# Mutating a minibinder against ribonuclease VapC9

The surface this binder covers on ribonuclease VapC9, from the unclassified ANME-2 cluster, is made mostly of helices and their adjoining loops. It offers nonpolar side chains and exposed glycines, along with asparagines, lysines and other polar groups. The binder, 88 residues long, meets it with its first and third helices.

Target sequence: MKVIIDTNAFMIPVQFGVNIFSELERLGYKDHIAPSSVVRELKGLKMLSKGKDKLAANAGFTLSGECRQVITEGPADDAIVELAIEESCAVLTNDKELQERLANKNVAVVYLRGKTHLEIK

Starting binder: SEEERRASDDRRERDNKRLIRRLLEVLIEEVEKERAKNGKPNPEVARLIRRIRRALENADNMSEEEMWELLDILAEFLEAIDEAKEEQ

In silico complex, binder last:
Amino acid sequence: MKVIIDTNAFMIPVQFGVNIFSELERLGYKDHIAPSSVVRELKGLKMLSKGKDKLAANAGFTLSGECRQVITEGPADDAIVELAIEESCAVLTNDKELQERLANKNVAVVYLRGKTHLEIK
Amino acid sequence: SEEERRASDDRRERDNKRLIRRLLEVLIEEVEKERAKNGKPNPEVARLIRRIRRALENADNMSEEEMWELLDILAEFLEAIDEAKEEQ
């Protein structure tokens, strides 16, 4: 199964101490997608953030390079919704507004629960 | 079965330790690059990095929890330094 990883989700390993990739595999998602719009956002965050968030963005940018990258245009949220529909894949995000957009399009949502593990909504 | 659950837990722990090791190595390298650009490194940062590198040489003997704690120590220390710089 395919899953798109949102920008903030790449920061979870450093921010919360959760291995999102082993959790995605546990849930059956073995094809991890990093849209180029997300990779670009991570690069911006590593330049602009400080402290733990800068470290999280830096690690997240490196981790995104190990995923399957797909060329996308425009804002990351729009690119995620369009790509999820086009490739029939789930999305890992804790952004509630994005989760609602995805649910309205019948796209499966994966999220971090309790700062400890991933679940499917 | 119990054996399958134990094997899955062991694999998950090994995968997590591998990720944490990767994260620590990436973050240490990035900190050292930034310090090299800005002149001599902060002695406290350099000491912490050496301590973490020595701990990683014995990572097979560390628990996953201990490795997550090393990552938290590094992140908290760097956050405190950044906060001190911005107040100046």

All structures and outcomes here come from comparing computed models of the interface, with nothing measured. Each trial adds mutations to the working design, the best binder so far, which begins as the starting sequence. Residues belong to the binder unless identified as the target's.

## What do Leu19 to Ala and Glu79 to Gln do?

The calculation strongly disfavors them. In the working design, Leu19 in helix 1 rests against target Asn19, and Glu79 in helix 3 against target Gly51. Alanine may leave a gap, but the mutant cannot be placed reliably on the target, so its contacts are unknown.

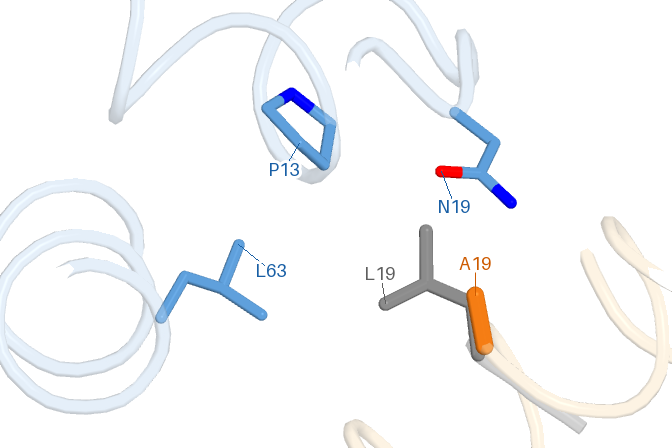
Leu19 to Ala, with the old side chain gray, the new one orange, and target Pro13, Asn19 and Leu63 blue. The close-ups each come from a single predicted structure, whose polar contacts are dashed; the text counts only contacts that most of the models share.

## How do Asn16 to Thr and Leu19 to Glu fare?

This pair is also heavily disfavored, leaving no trustworthy model of the complex. Asn16 normally hydrogen-bonds to target Asn19 and Ser22. Threonine has less reach, and glutamate puts a charge where leucine was nonpolar. Either could be responsible.

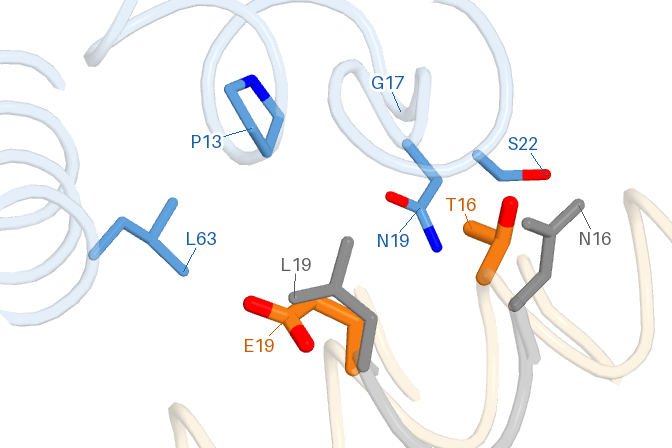
Leu19 to Glu and Asn16 to Thr, with target Pro13, Asn19 and Ser22.

## What about Asn16 to Ser and Glu79 to Leu?

They are disfavored. Ser16 keeps the hydrogen bond to target Asn19 but loses the one to target Ser22, perhaps because it is shorter. Leu79 still covers target Gly51. Elsewhere, Trp68 gains a hydrogen bond to the backbone of target Gly17, while Leu23 slips off target Pro13.

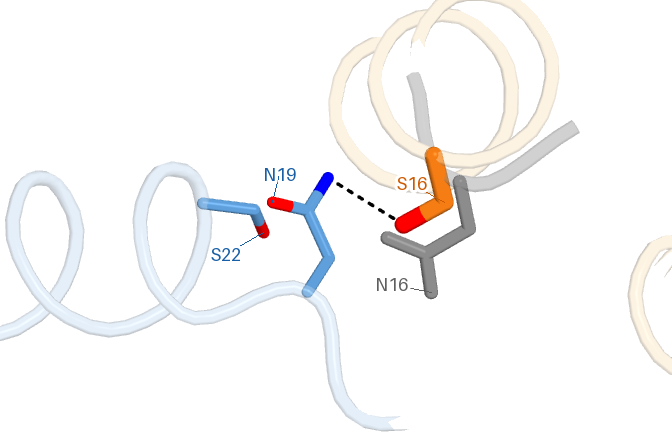
Asn16 to Ser beside target Asn19 and Ser22.

## What comes of Val26 to Tyr and Glu79 to Arg?

The calculation disfavors the combination. Tyr26 keeps valine's contact with target Thr62 and hydrogen-bonds to target Asn58, while Arg79 stays against target Gly51. Glu30, however, loses its own contact with target Asn58, so the large ring may be displacing a neighbor.

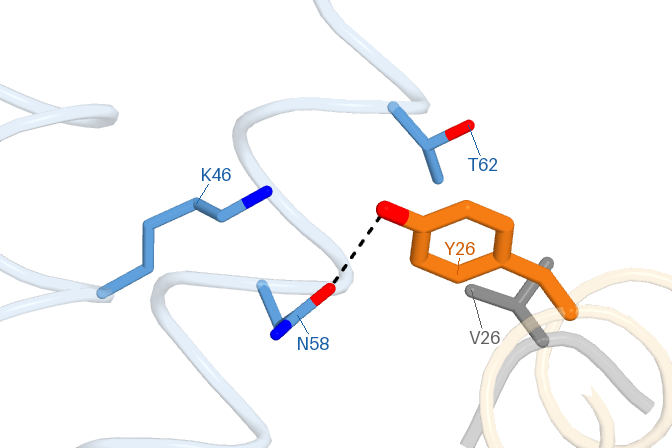
Val26 to Tyr with target Lys46, Asn58 and Thr62.

## How do Asp72 to Trp and Glu86 to Tyr compare?

These helix 3 mutations come out disfavored. Asp72 and Glu86 form salt bridges with target Lys52 and Lys50, respectively. In their place, Trp72 leans on target Gln15 and Lys52, and Tyr86 only grazes target Lys50. The rings apparently fail to repay the lost charge pairing.

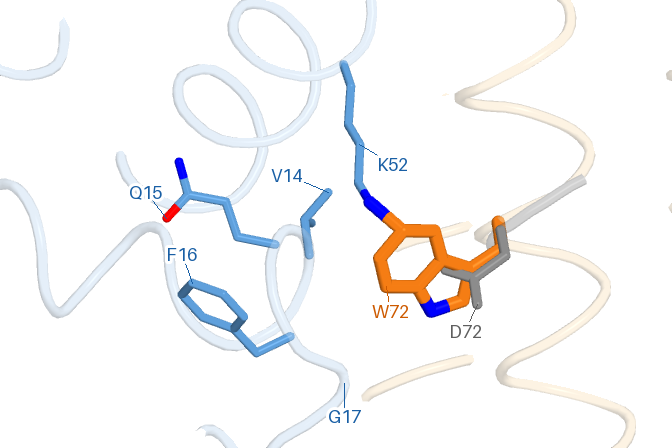
Asp72 to Trp near target Gln15 and Lys52.

## What happens with Leu27 to Phe and Ala55 to Arg?

The calculation is about neutral, so the working design stays. Phe27 retains leucine's contact with target Leu55 and also reaches target Val14, but contacts elsewhere disappear, including Trp68 with target Val18. Gains and losses may cancel. Position 55, in helix 2, has no lasting target contact in either form.

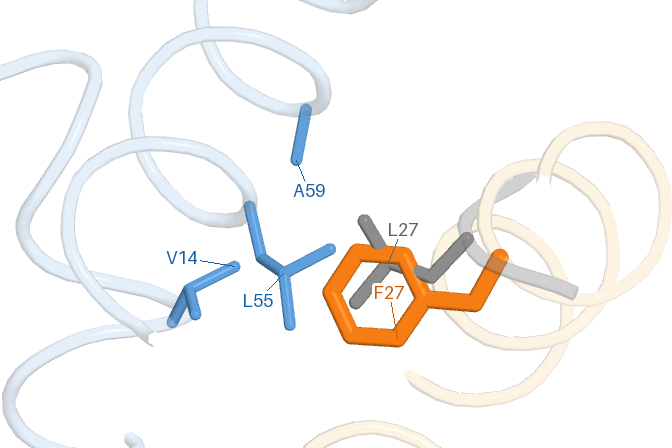
Leu27 to Phe among target Val14, Leu55 and Ala59.

## Do Glu79 to Asp and Glu86 to His change the result?

They are neither favored nor disfavored. Asp79 stays on target Gly51 and adds a hydrogen bond to the backbone of target Lys52. His86 gives up the salt bridge to target Lys50, which suggests that this bridge is dispensable or can be offset.

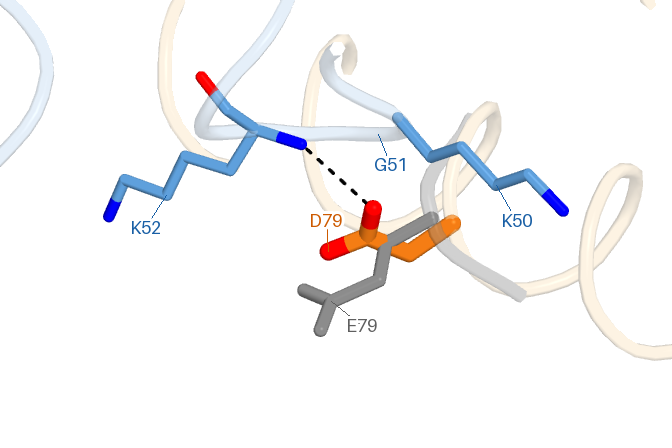
Glu79 to Asp beside target Lys50, Gly51 and Lys52.

## Where do Leu19 to His and Leu27 to Tyr lead?

The result is strongly disfavored, and the binder's placement becomes uncertain. The leucines that met target Asn19 and Leu55 both become rings with polar groups, which can be costly to bury without hydrogen-bond partners.

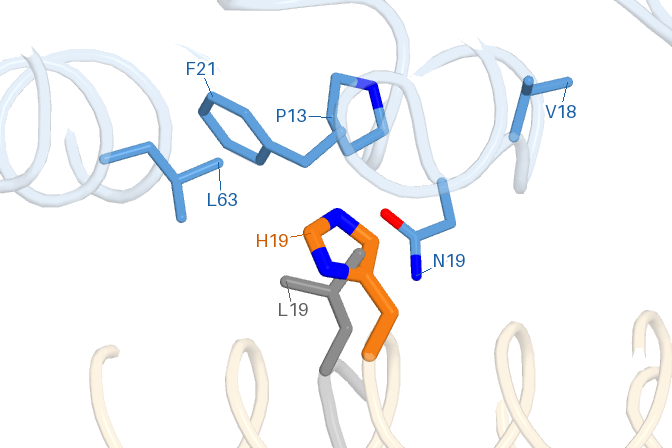
Leu19 to His with target Pro13, Asn19 and Phe21.

## What is the effect of Arg11 to His and Trp68 to Phe?

The calculation disfavors them by a wide margin and finds no reliable arrangement. Arg11 has no stable target contact, whereas Trp68 in helix 3 lies over target Gly17 and Val18. That makes the smaller ring at 68 the likelier cause, though the pairing leaves this unproven.

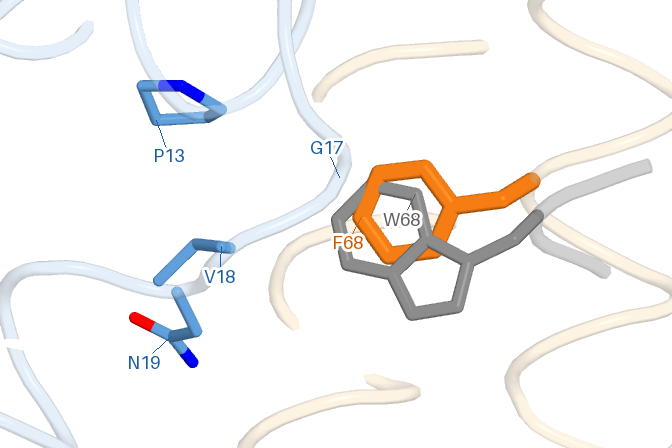
Trp68 to Phe near target Gly17 and Val18.

## How do Leu19 to Thr and Leu71 to Met turn out?

They are sharply disfavored, with no dependable complex to inspect. Leu71 only brushes target Pro13 and Val14 in the working design. Alanine, glutamate, histidine and threonine at 19 have all accompanied large setbacks, suggesting that leucine's shape and nonpolar character matter, although each came with another mutation.

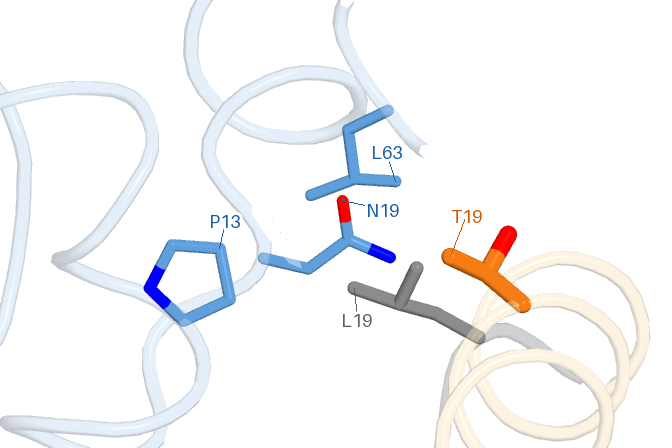
Leu19 to Thr with target Pro13, Asn19 and Leu63.

## What follows from Glu30 to Arg and Trp68 to Met?

This variant is strongly disfavored too. It reverses the charge next to target Asn58 and replaces the broad ring over target Gly17 and Val18 with a flexible chain. The model is too uncertain to show which matters more.

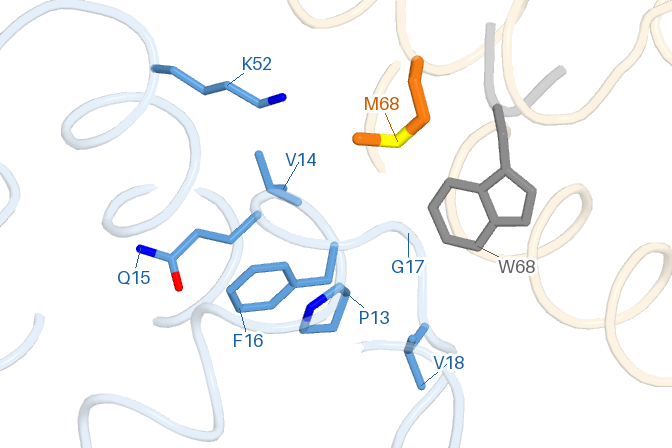
Trp68 to Met near target Phe16, Gly17 and Val18.

## What do Leu27 to Ile and Trp68 to Tyr bring?

The calculation disfavors them. Ile27 preserves the contact with target Leu55. Tyr68 stays on target Gly17 and hydrogen-bonds to its backbone, but no longer covers target Val18, and Asn16 loses its bond to target Ser22. The new bond seems insufficient compensation.

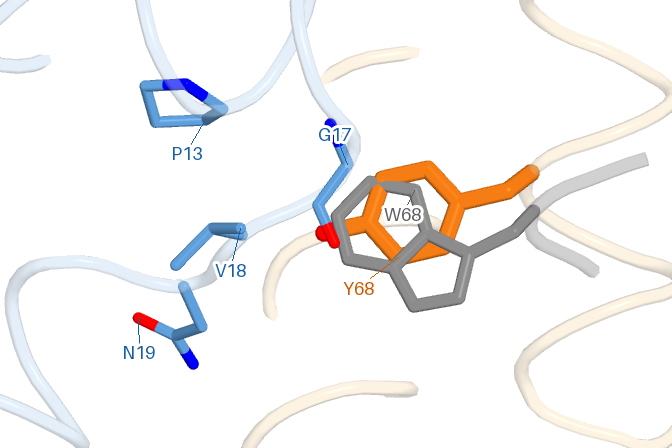
Trp68 to Tyr beside target Gly17 and Val18.

## How does Leu27 to Phe combine with Asp72 to Trp?

There is no clear preference, and neither mutation is kept. Phe27 meets target Leu55, as leucine does, while Trp72 trades the salt bridge for contact with target Gly17 and Lys52. An acid at 72 therefore appears replaceable in this setting.

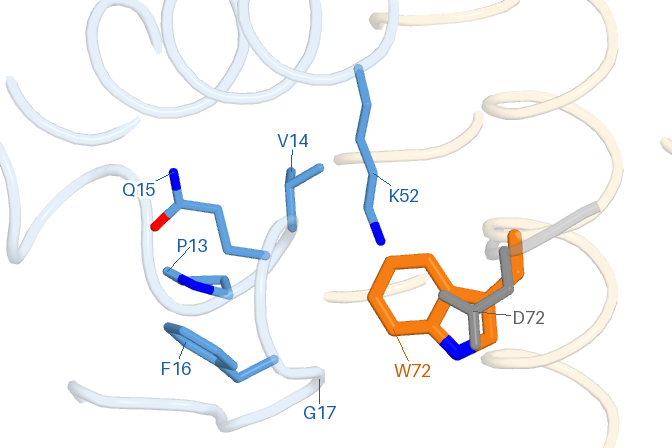
Asp72 to Trp with target Gly17 and Lys52.

## What about Leu71 to Val and Glu79 to Val?

The valines are disfavored. Val79 maintains contact with target Gly51, but the shorter Val71 loses leucine's light touch on target Pro13 and Val14. Trp68 also parts from target Val18, so less bulk at 71 may loosen this part of the interface.

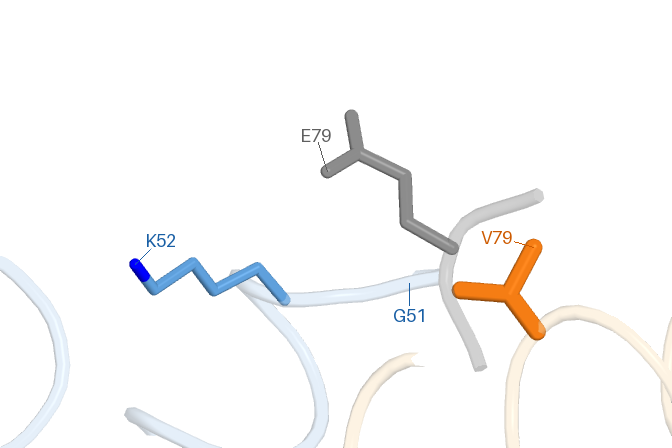
Glu79 to Val beside target Gly51 and Lys52.

## What happens with Leu27 to Phe and Leu71 to Ile?

The calculation favors this pair, and both mutations enter the working design. Where leucine met only target Leu55, Phe27 spans target Val14, Leu55 and Ala59, a nonpolar patch suited to an aromatic ring. Ile71 lightly touches target Val14 and Leu55, and Trp68 gains a hydrogen bond to the backbone of target Gly17.

Phe27 brought no net gain with its earlier partners. Isoleucine may help the ring settle, or those partners may have masked a benefit.

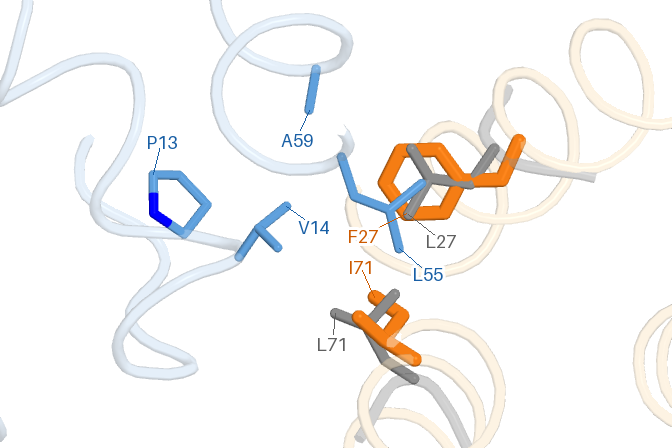
Leu27 to Phe and Leu71 to Ile, with target Pro13, Val14, Leu55 and Ala59.

## How do Asp15 to Ser and Ala75 to Asp fare?

Against the updated working design they are heavily disfavored, and the binder has no convincing placement. Asp15 only skims target Asn19, but Ala75 sits directly against target Lys52. Although an acid could pair with lysine, this spot may be too tight for a larger, charged side chain.

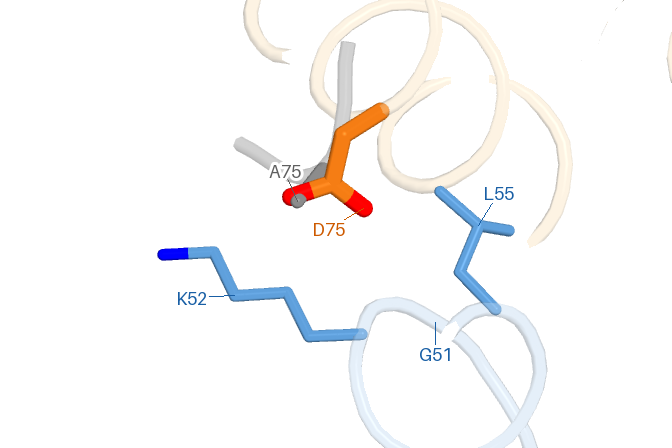
Ala75 to Asp with target Gly51, Lys52 and Leu55.

## What comes of Phe27 to Tyr and Ala75 to Asp?

Again the calculation strongly disfavors the change and yields no reliable complex. Tyrosine adds a hydroxyl to the ring facing target Val14, Leu55 and Ala59. Tyr27 and Asp75 have each appeared in another large setback, consistent with a cost for burying polar groups, but neither is tested alone.

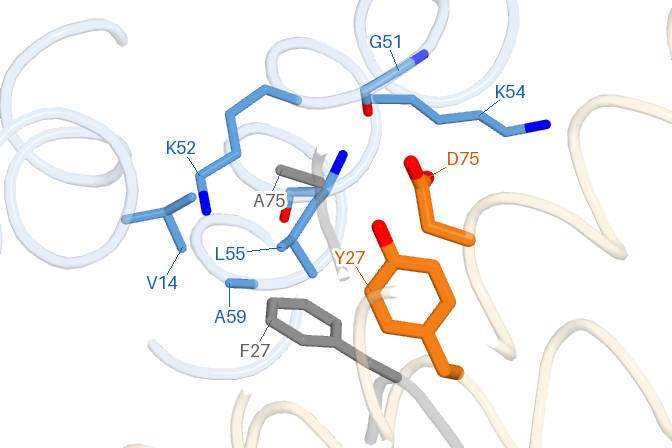
Phe27 to Tyr and Ala75 to Asp, with target Val14, Lys52, Leu55 and Ala59.

## Where do Trp68 to Met and Leu74 to Phe lead?

They are favored and carried forward. Trp68 had covered target Pro13, Gly17 and Val18; Met68 lies against target Phe16 and Gly17, without the backbone hydrogen bond. Phe74, like leucine, contacts target Leu55. Helix 1 adjusts as well: Asn16 loses its hydrogen bonds to target Asn19 and Ser22, while the backbone of Asp15 gains one to target Asn19.

Met68 was strongly disfavored alongside Arg30 in the starting sequence, so its value may depend on its surroundings, or Arg30 may have caused that setback.

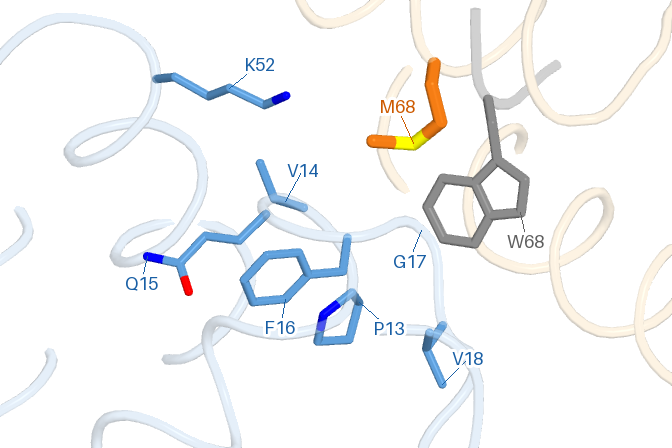
Trp68 to Met with target Pro13, Phe16, Gly17 and Val18.

## What do Val26 to Met and Lys33 to Ala do?

The calculation favors them, and the working design takes both. Val26 no longer has a persistent target contact at this stage, whereas the longer Met26 reaches target Ala59 and Thr62. Leu23 loses contact with target Leu63. Neither residue at 33 steadily engages the target, so methionine's nonpolar reach is the more plausible explanation, though it is not isolated.

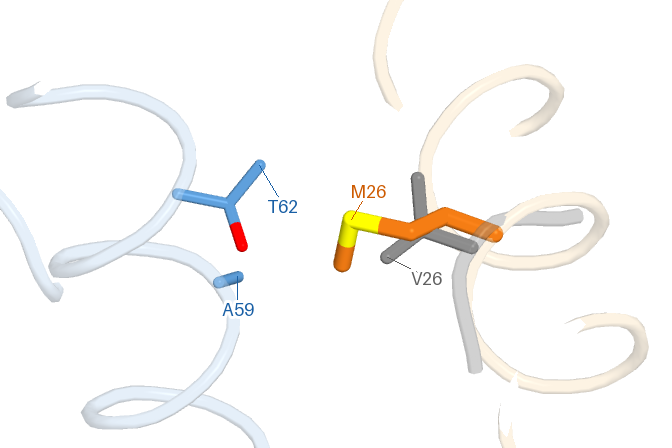
Val26 to Met beside target Ala59 and Thr62.

## The final design and what VapC9 asks of a binder

The best design overall carries Val26 to Met, Leu27 to Phe, Lys33 to Ala, Trp68 to Met, Leu71 to Ile and Leu74 to Phe. It is strongly favored over the start, and its interface is predicted with confidence.

Final binder: SEEERRASDDRRERDNKRLIRRLLEMFIEEVEAERAKNGKPNPEVARLIRRIRRALENADNMSEEEMMELIDIFAEFLEAIDEAKEEQ

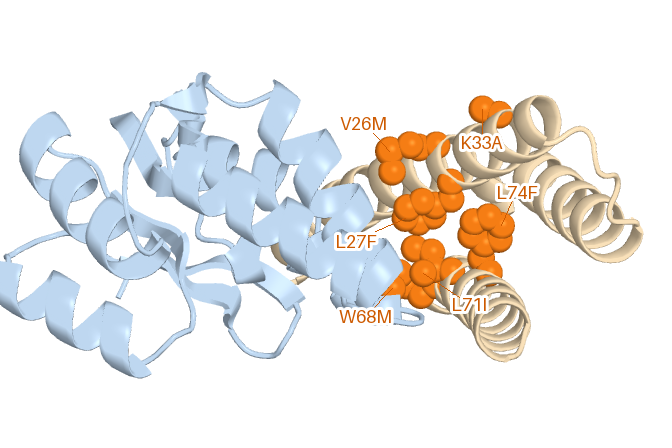
The final complex, with the target pale blue, the binder pale orange and side chains that differ from the start as orange spheres.

The predictions favor a nonpolar stripe along helix 1: Leu19 against target Pro13 and Asn19, Leu23 on target Pro13, a long, flexible Met26 at target Ala59 and Thr62, and Phe27 across target Val14, Leu55 and Ala59. On helix 3, they favor a small Ala75 against target Gly51, Lys52 and Leu55, and Met68 beside target Phe16 and Gly17. The gains come in pairs, with Ile71 accompanying Phe27, Phe74 accompanying Met68 and Ala33 accompanying Met26.

Polar residues complete the modelled interface. Arg12, Arg22 and Asp72 form salt bridges with target Glu23, Glu66 and Lys52, respectively. Asp15 and Asn16 hydrogen-bond to target Asn19, and Glu30 to target Asn58.

On the evidence of these paired mutations, the predictions favor keeping Leu19 and avoiding tyrosine at 27 and aspartate at 75. They also lean toward an acid at 79, since every variant without one is disfavored.